The site on the bacterial large ribosomal subunit protein uL22 poses a problem of mixed chemistry: exposed hydrophobic side chains lie among lysines, arginines and amides on a largely helical surface. A binder has to cover the greasy parts without leaving the charged and polar groups stranded away from water. Here the binder is a helical miniprotein of 86 residues. All structures and changes in binding described below are computed, and none is measured.

Target sequence: MEAKAIAKYIRLSPQKARLVAANILGRPVEEAMNILKFTPKKSAKIIGKVLHSAVANAEQISGVDIDNLTVKQVIINPGPTHKRIMTRSMGRAFRIVKRTSHITVVVAEN

Starting binder: SEEEDEAALEEIMKEFYGDPETRKLGTSDEFLRSVFNQFASLRRERGFTLDQALDYLLQEAMKLPDKERIQMIVILVMIMDWYERN

Each variant makes a replacement in the parent, meaning the best design so far, and is judged against it.

## Variant 1: K67P

K67P replaces the lysine at the start of binder helix 5, which has no persistent contact with the target. Carrying it, the predicted complex appears more stable than the parent's, and the variant becomes the new parent.

Pro67 makes no lasting contact either, but the binder's Asp66 no longer sits near the like-charged target Glu31. Proline often suits the first turn of a helix, so it may settle the local backbone and relieve that repulsion.

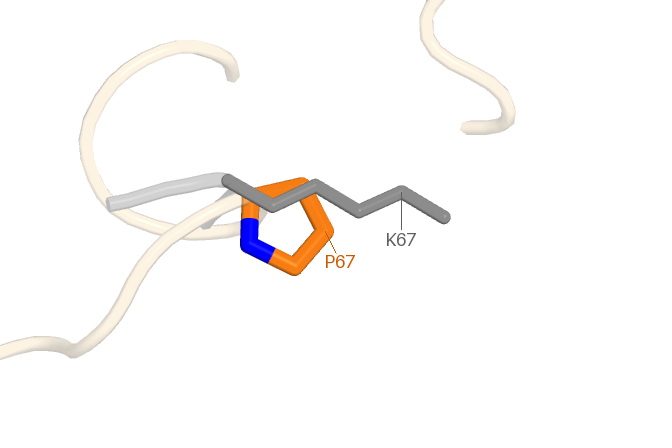
K67P, with the old side chain gray and the new one orange; target residues, blue in other close-ups, are too distant to be drawn. Here and below, any dashes link polar atoms that lie close in one sampled model; the text follows the consensus of the predictions, so the two can differ.

## Variant 2: L58N

Leu58, in binder helix 4, rests against target Leu19 and Ala22. L58N leaves the binder's predicted hold looser than the parent's. Asn58 still meets Leu19 and hydrogen-bonds to its backbone, but loses Ala22. The new bond probably does not repay the cost of burying an amide and giving up hydrophobic contact.

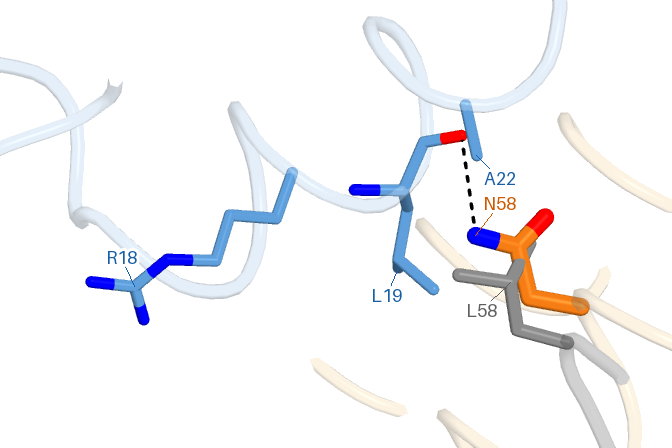
L58N beside target Arg18, Leu19 and Ala22.

## Variant 3: L54Y

Leu54, a turn earlier in the same helix, only grazes target Gln15 and Leu19. Basically, L54Y pushes predicted binding far downward. No reliable bound arrangement emerges, so the tyrosine's contacts cannot be read, though the ring may simply need more room than there is.

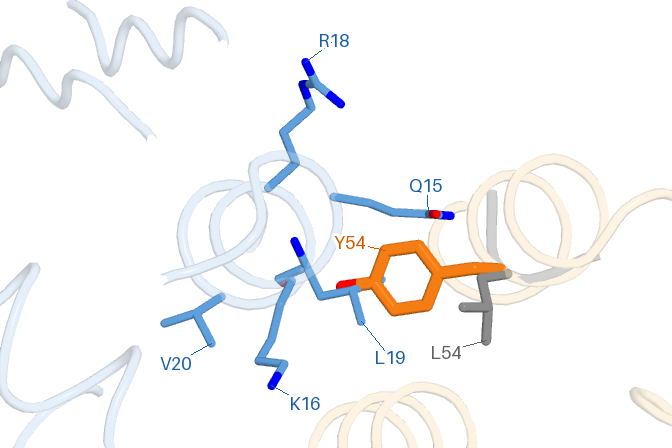
L54Y overlaid on the parent's pose, with target Gln15, Lys16, Arg18, Leu19 and Val20.

## Variant 4: R69D

Arg69, in binder helix 5, lies against target Asn23 and hydrogen-bonds to it, while sitting near the like charge of target Arg27. With R69D in place, the target is predicted to be engaged far worse than by the parent. The binder cannot be placed with any certainty. Aspartate might complement Arg27, but it is probably too short to reproduce the contact with Asn23.

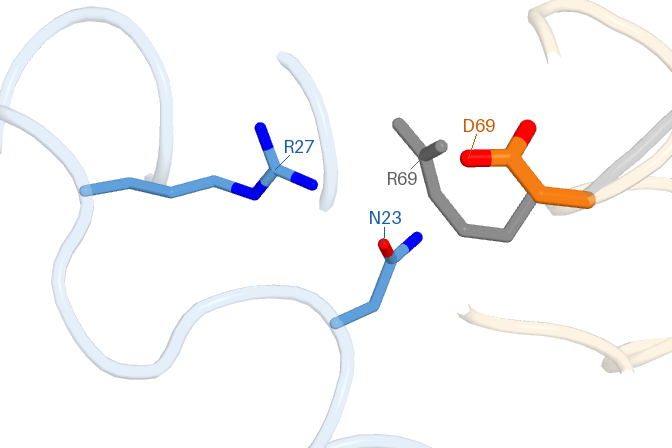
R69D superposed on the parent's pose, near target Asn23 and Arg27.

## Variant 5: R69W

R69W exchanges the same arginine, the partner of target Asn23, for a large neutral aromatic. The modelled complex carrying it appears much less stable than the parent's and has no well-defined geometry. A rigid indole presumably cannot match the way a flexible arginine both lies along Asn23 and bonds to it.

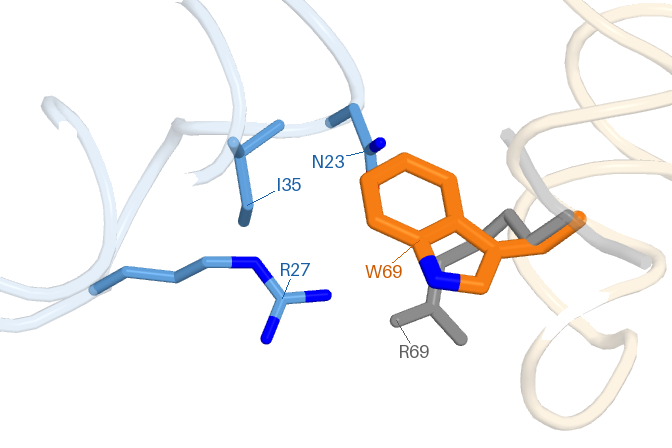
R69W laid onto the parent's pose, with target Asn23, Arg27 and Ile35.

## Variant 6: I73M

Ile73, one turn further along binder helix 5, sits against target Asn23. I73M leaves the computed grip far looser than the parent's, with no trustworthy pose to inspect. Both residues are hydrophobic and similar in size, which suggests that the branched shape of isoleucine matters here.

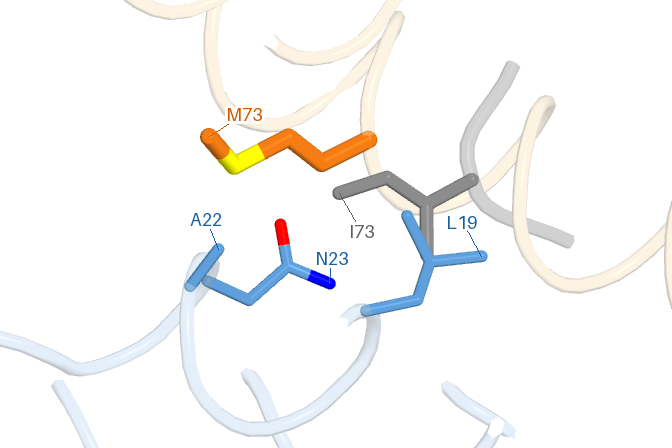
I73M with target Leu19, Ala22 and Asn23.

## Variant 7: L54I

L54I moves the branch point of the binder leucine that brushes target Gln15 and Leu19. Predicted binding goes essentially nowhere, and the parent stays.

Ile54 and the binder's Met80 now both lean on target Leu19, while the binder's Val77 loses target Lys16. These shifts may cancel, as seems reasonable for a side chain of unchanged volume.

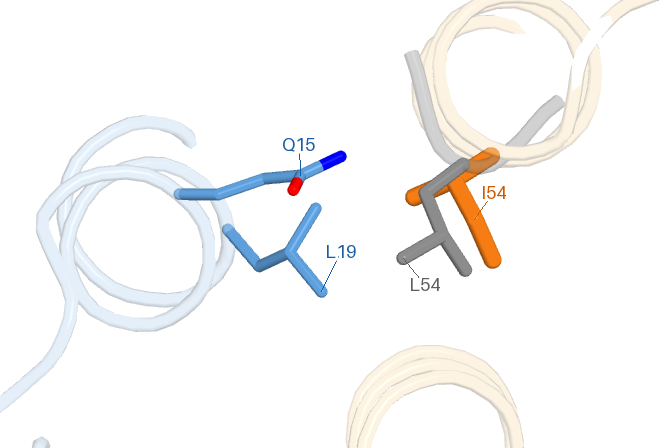
L54I next to target Gln15 and Leu19.

## Variant 8: R69E

R69E puts glutamate where the binder's arginine bonds to target Asn23, close to target Arg27. With it in place, modelled engagement is far poorer than the parent's, and no convincing pose is found. The longer acid fails as aspartate and tryptophan do, so the common cause is probably the loss of arginine's fit to Asn23.

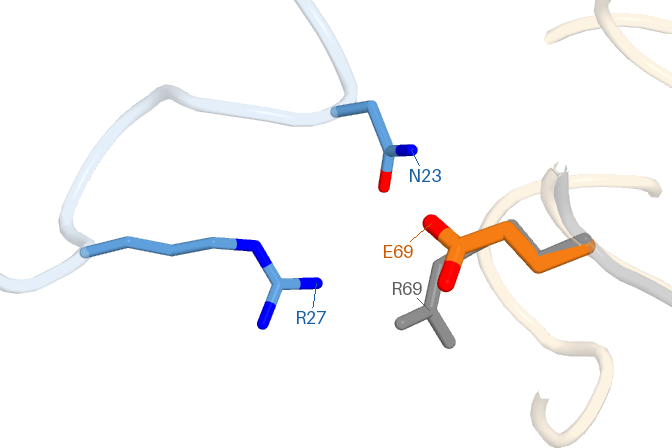
R69E overlaid on the parent's pose, beside target Asn23 and Arg27.

## Variant 9: E84P

E84P replaces a glutamate near the end of binder helix 5 that just reaches target Ser13 and Lys16. Carrying this proline, the computed complex appears far less stable than the parent's, and its arrangement is uncertain. Unlike position 67, this one needs its backbone NH for helical hydrogen bonding. Proline probably frays the helix, and it also removes an acid near Lys16.

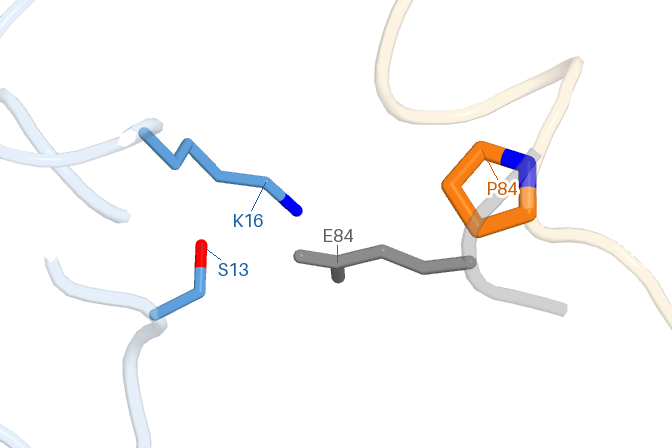
E84P with target Ser13 and Lys16.

## Variant 10: L58D

The binder's Leu58 covers target Leu19 and Ala22. L58D leaves the expected hold much weaker than the parent's, without a dependable model of the complex. The loss exceeds that with asparagine, plausibly because a carboxylate is even harder than an amide to strip of water against a hydrophobic patch.

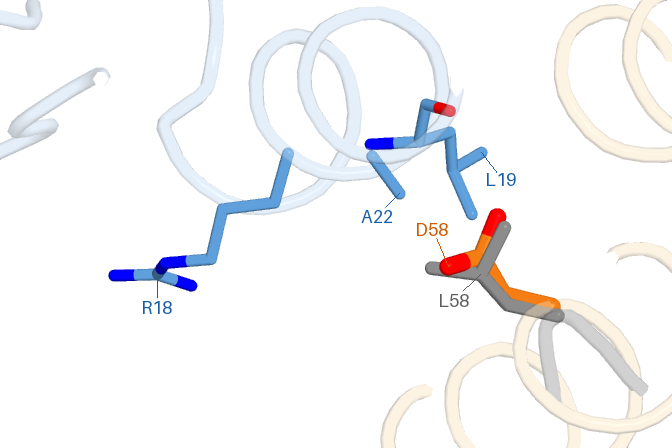
L58D superposed on the parent's pose, with target Arg18, Leu19 and Ala22.

## Variant 11: V77Q

Val77, in binder helix 5, nestles among target Lys16, Leu19 and Lys41. Put simply, V77Q drives predicted binding steeply down. The pose is too doubtful to assign new contacts. Valine likely fits a recess formed by the leucine and the lysines' hydrocarbon stems, where a longer, polar glutamine would sit badly.

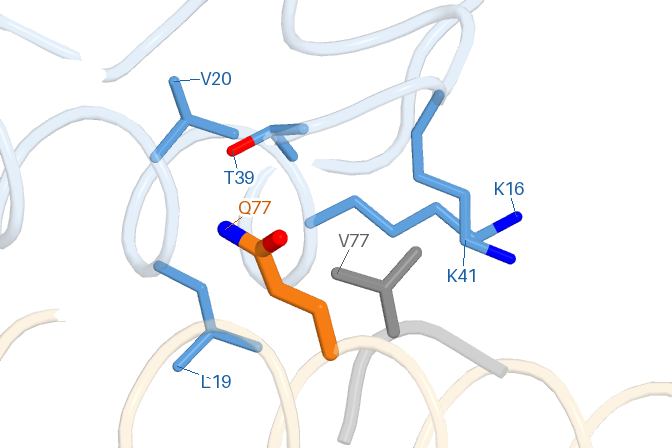
V77Q among target Lys16, Leu19, Val20, Thr39 and Lys41.

## Variant 12: I70N

Ile70, in binder helix 5, makes only glancing contact with target Asn23, Phe38 and Thr39 in this parent. With I70N in place, the target is predicted to be engaged less well.

Asn70 hydrogen-bonds to Asn23, but the binder's Arg69 loses that partner. Elsewhere, binder Leu25 leaves target Pro40, binder Met80 gains target Leu19, and binder Asp66 pairs with target Arg27 while approaching the like-charged target Glu31. The new amide seems to displace a better interaction.

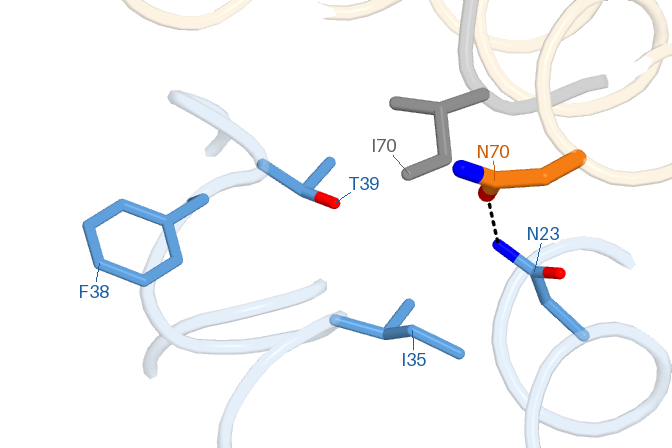
I70N near target Asn23, Ile35, Phe38 and Thr39.

## Variant 13: D81E

D81E lengthens an acid in binder helix 5 that forms a salt bridge with target Lys16. Carrying it, the modelled complex appears more stable than the parent's, so it is kept alongside K67P.

Glu81 lies along Lys16 and forms salt bridges with both that residue and target Lys41. The extra methylene apparently supplies the reach to serve both lysines.

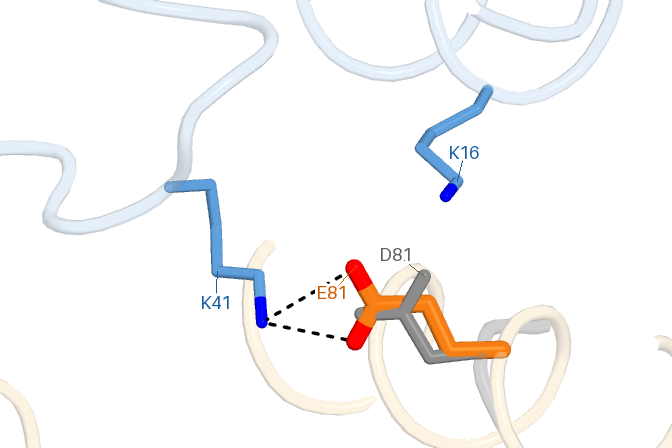
D81E with target Lys16 and Lys41.

## Variant 14: L54A

The binder's Leu54 still only skims target Gln15 and Leu19. L54A leaves the predicted hold far tighter than the parent's, and this variant takes over as parent.

Ala54 itself hardly touches those residues, but binder Ile73 now reaches target Val20, and binder Leu76 reaches target Leu19. A smaller side chain probably lets helix 5 seat more closely. That reading fits the series: tyrosine is much worse, isoleucine neutral and alanine much better.

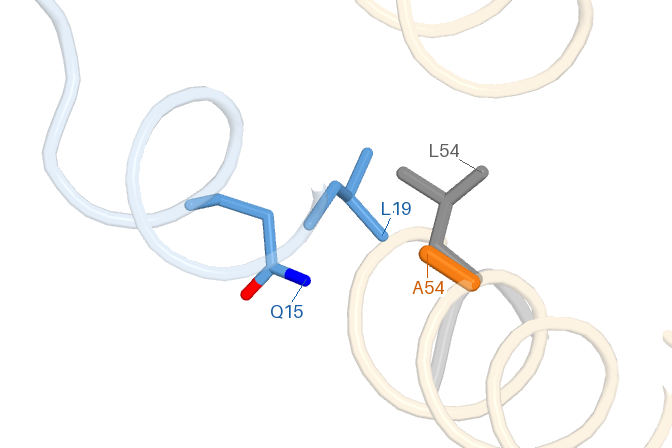
L54A beside target Gln15 and Leu19.

## Variant 15: L58H

L58H puts an imidazole where the binder's leucine contacts target Leu19 and Ala22. In short, it pushes computed binding sharply downward.

Like asparagine, His58 touches Leu19 and bonds to its backbone but gives up Ala22. Binder Leu76 also loses Leu19. Once more, a polar group seems a poor substitute for leucine's hydrophobic fit.

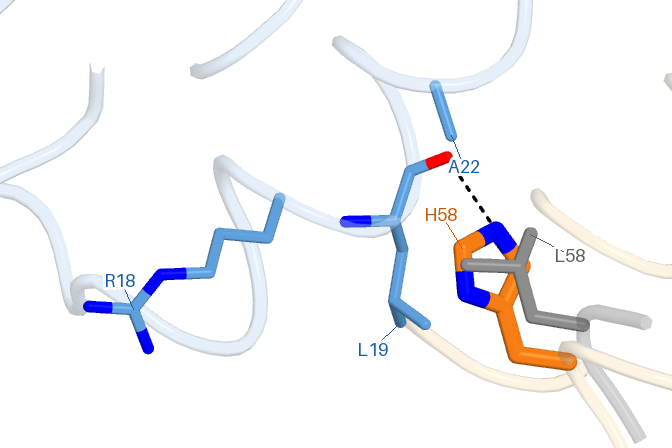
L58H against target Arg18, Leu19 and Ala22.

## Variant 16: L25K

Leu25, in binder helix 2, rests on Pro40 in a target loop. With L25K in place, predicted engagement is worse than the parent's.

Lys25 finds no stable partner and the binder shifts. Its Asp51 and Asp66 form salt bridges with target Arg99 and Arg27, respectively, though Asp66 also nears target Glu31. Meanwhile binder Met62 leaves target Ala22 and Asn23, and binder Arg69 loses its hydrogen bond to Asn23. The leucine probably helps fix the binder's orientation, and the new ion pairs apparently cannot compensate.

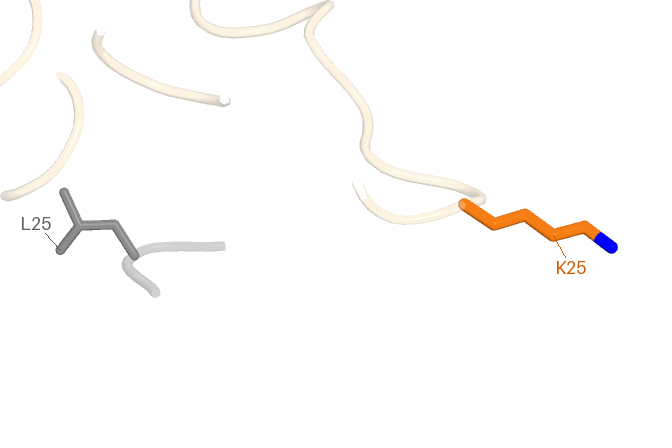
L25K, with the parent laid onto the new pose and no target residue near enough to draw.

## What the target wants

The best design is variant 14, which carries K67P, D81E and L54A. It is predicted to bind far better than the starting binder, and its interface is modelled with confidence.

Final binder: SEEEDEAALEEIMKEFYGDPETRKLGTSDEFLRSVFNQFASLRRERGFTLDQAADYLLQEAMKLPDPERIQMIVILVMIMEWYERN

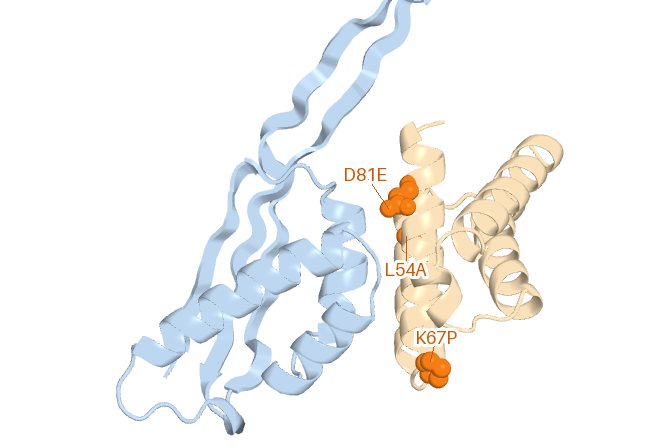
The whole final complex, with the target pale blue, the binder pale orange and side chains that differ from the start as orange spheres.

The predictions favor a close hydrophobic fit of binder helices 4 and 5 around target Leu19, Val20 and Ala22. That means leucine at binder position 58, branched isoleucine at 73 and compact valine at 77, supported by Met62, Leu76 and Met80. Position 54 does best small, apparently so that the others can close in, and position 25 does better with leucine than lysine facing target Pro40.

Around this core, the predictions favor polar side chains with reach: binder Arg69 for target Asn23, despite the nearby target Arg27, and glutamates for the target's lysines. In the final model, binder Glu81 pairs with Lys41 and lies along Lys16, whose salt bridge is now with binder Glu84. Proline suits the start of helix 5, at 67, but not its end, at 84.

They disfavor added bulk at 54, methionine at 73, acids or tryptophan at 69, and the polar replacements tried at 25, 58, 70 and 77. On this surface, a new hydrogen bond or salt bridge does not appear to pay when it comes at the expense of existing packing.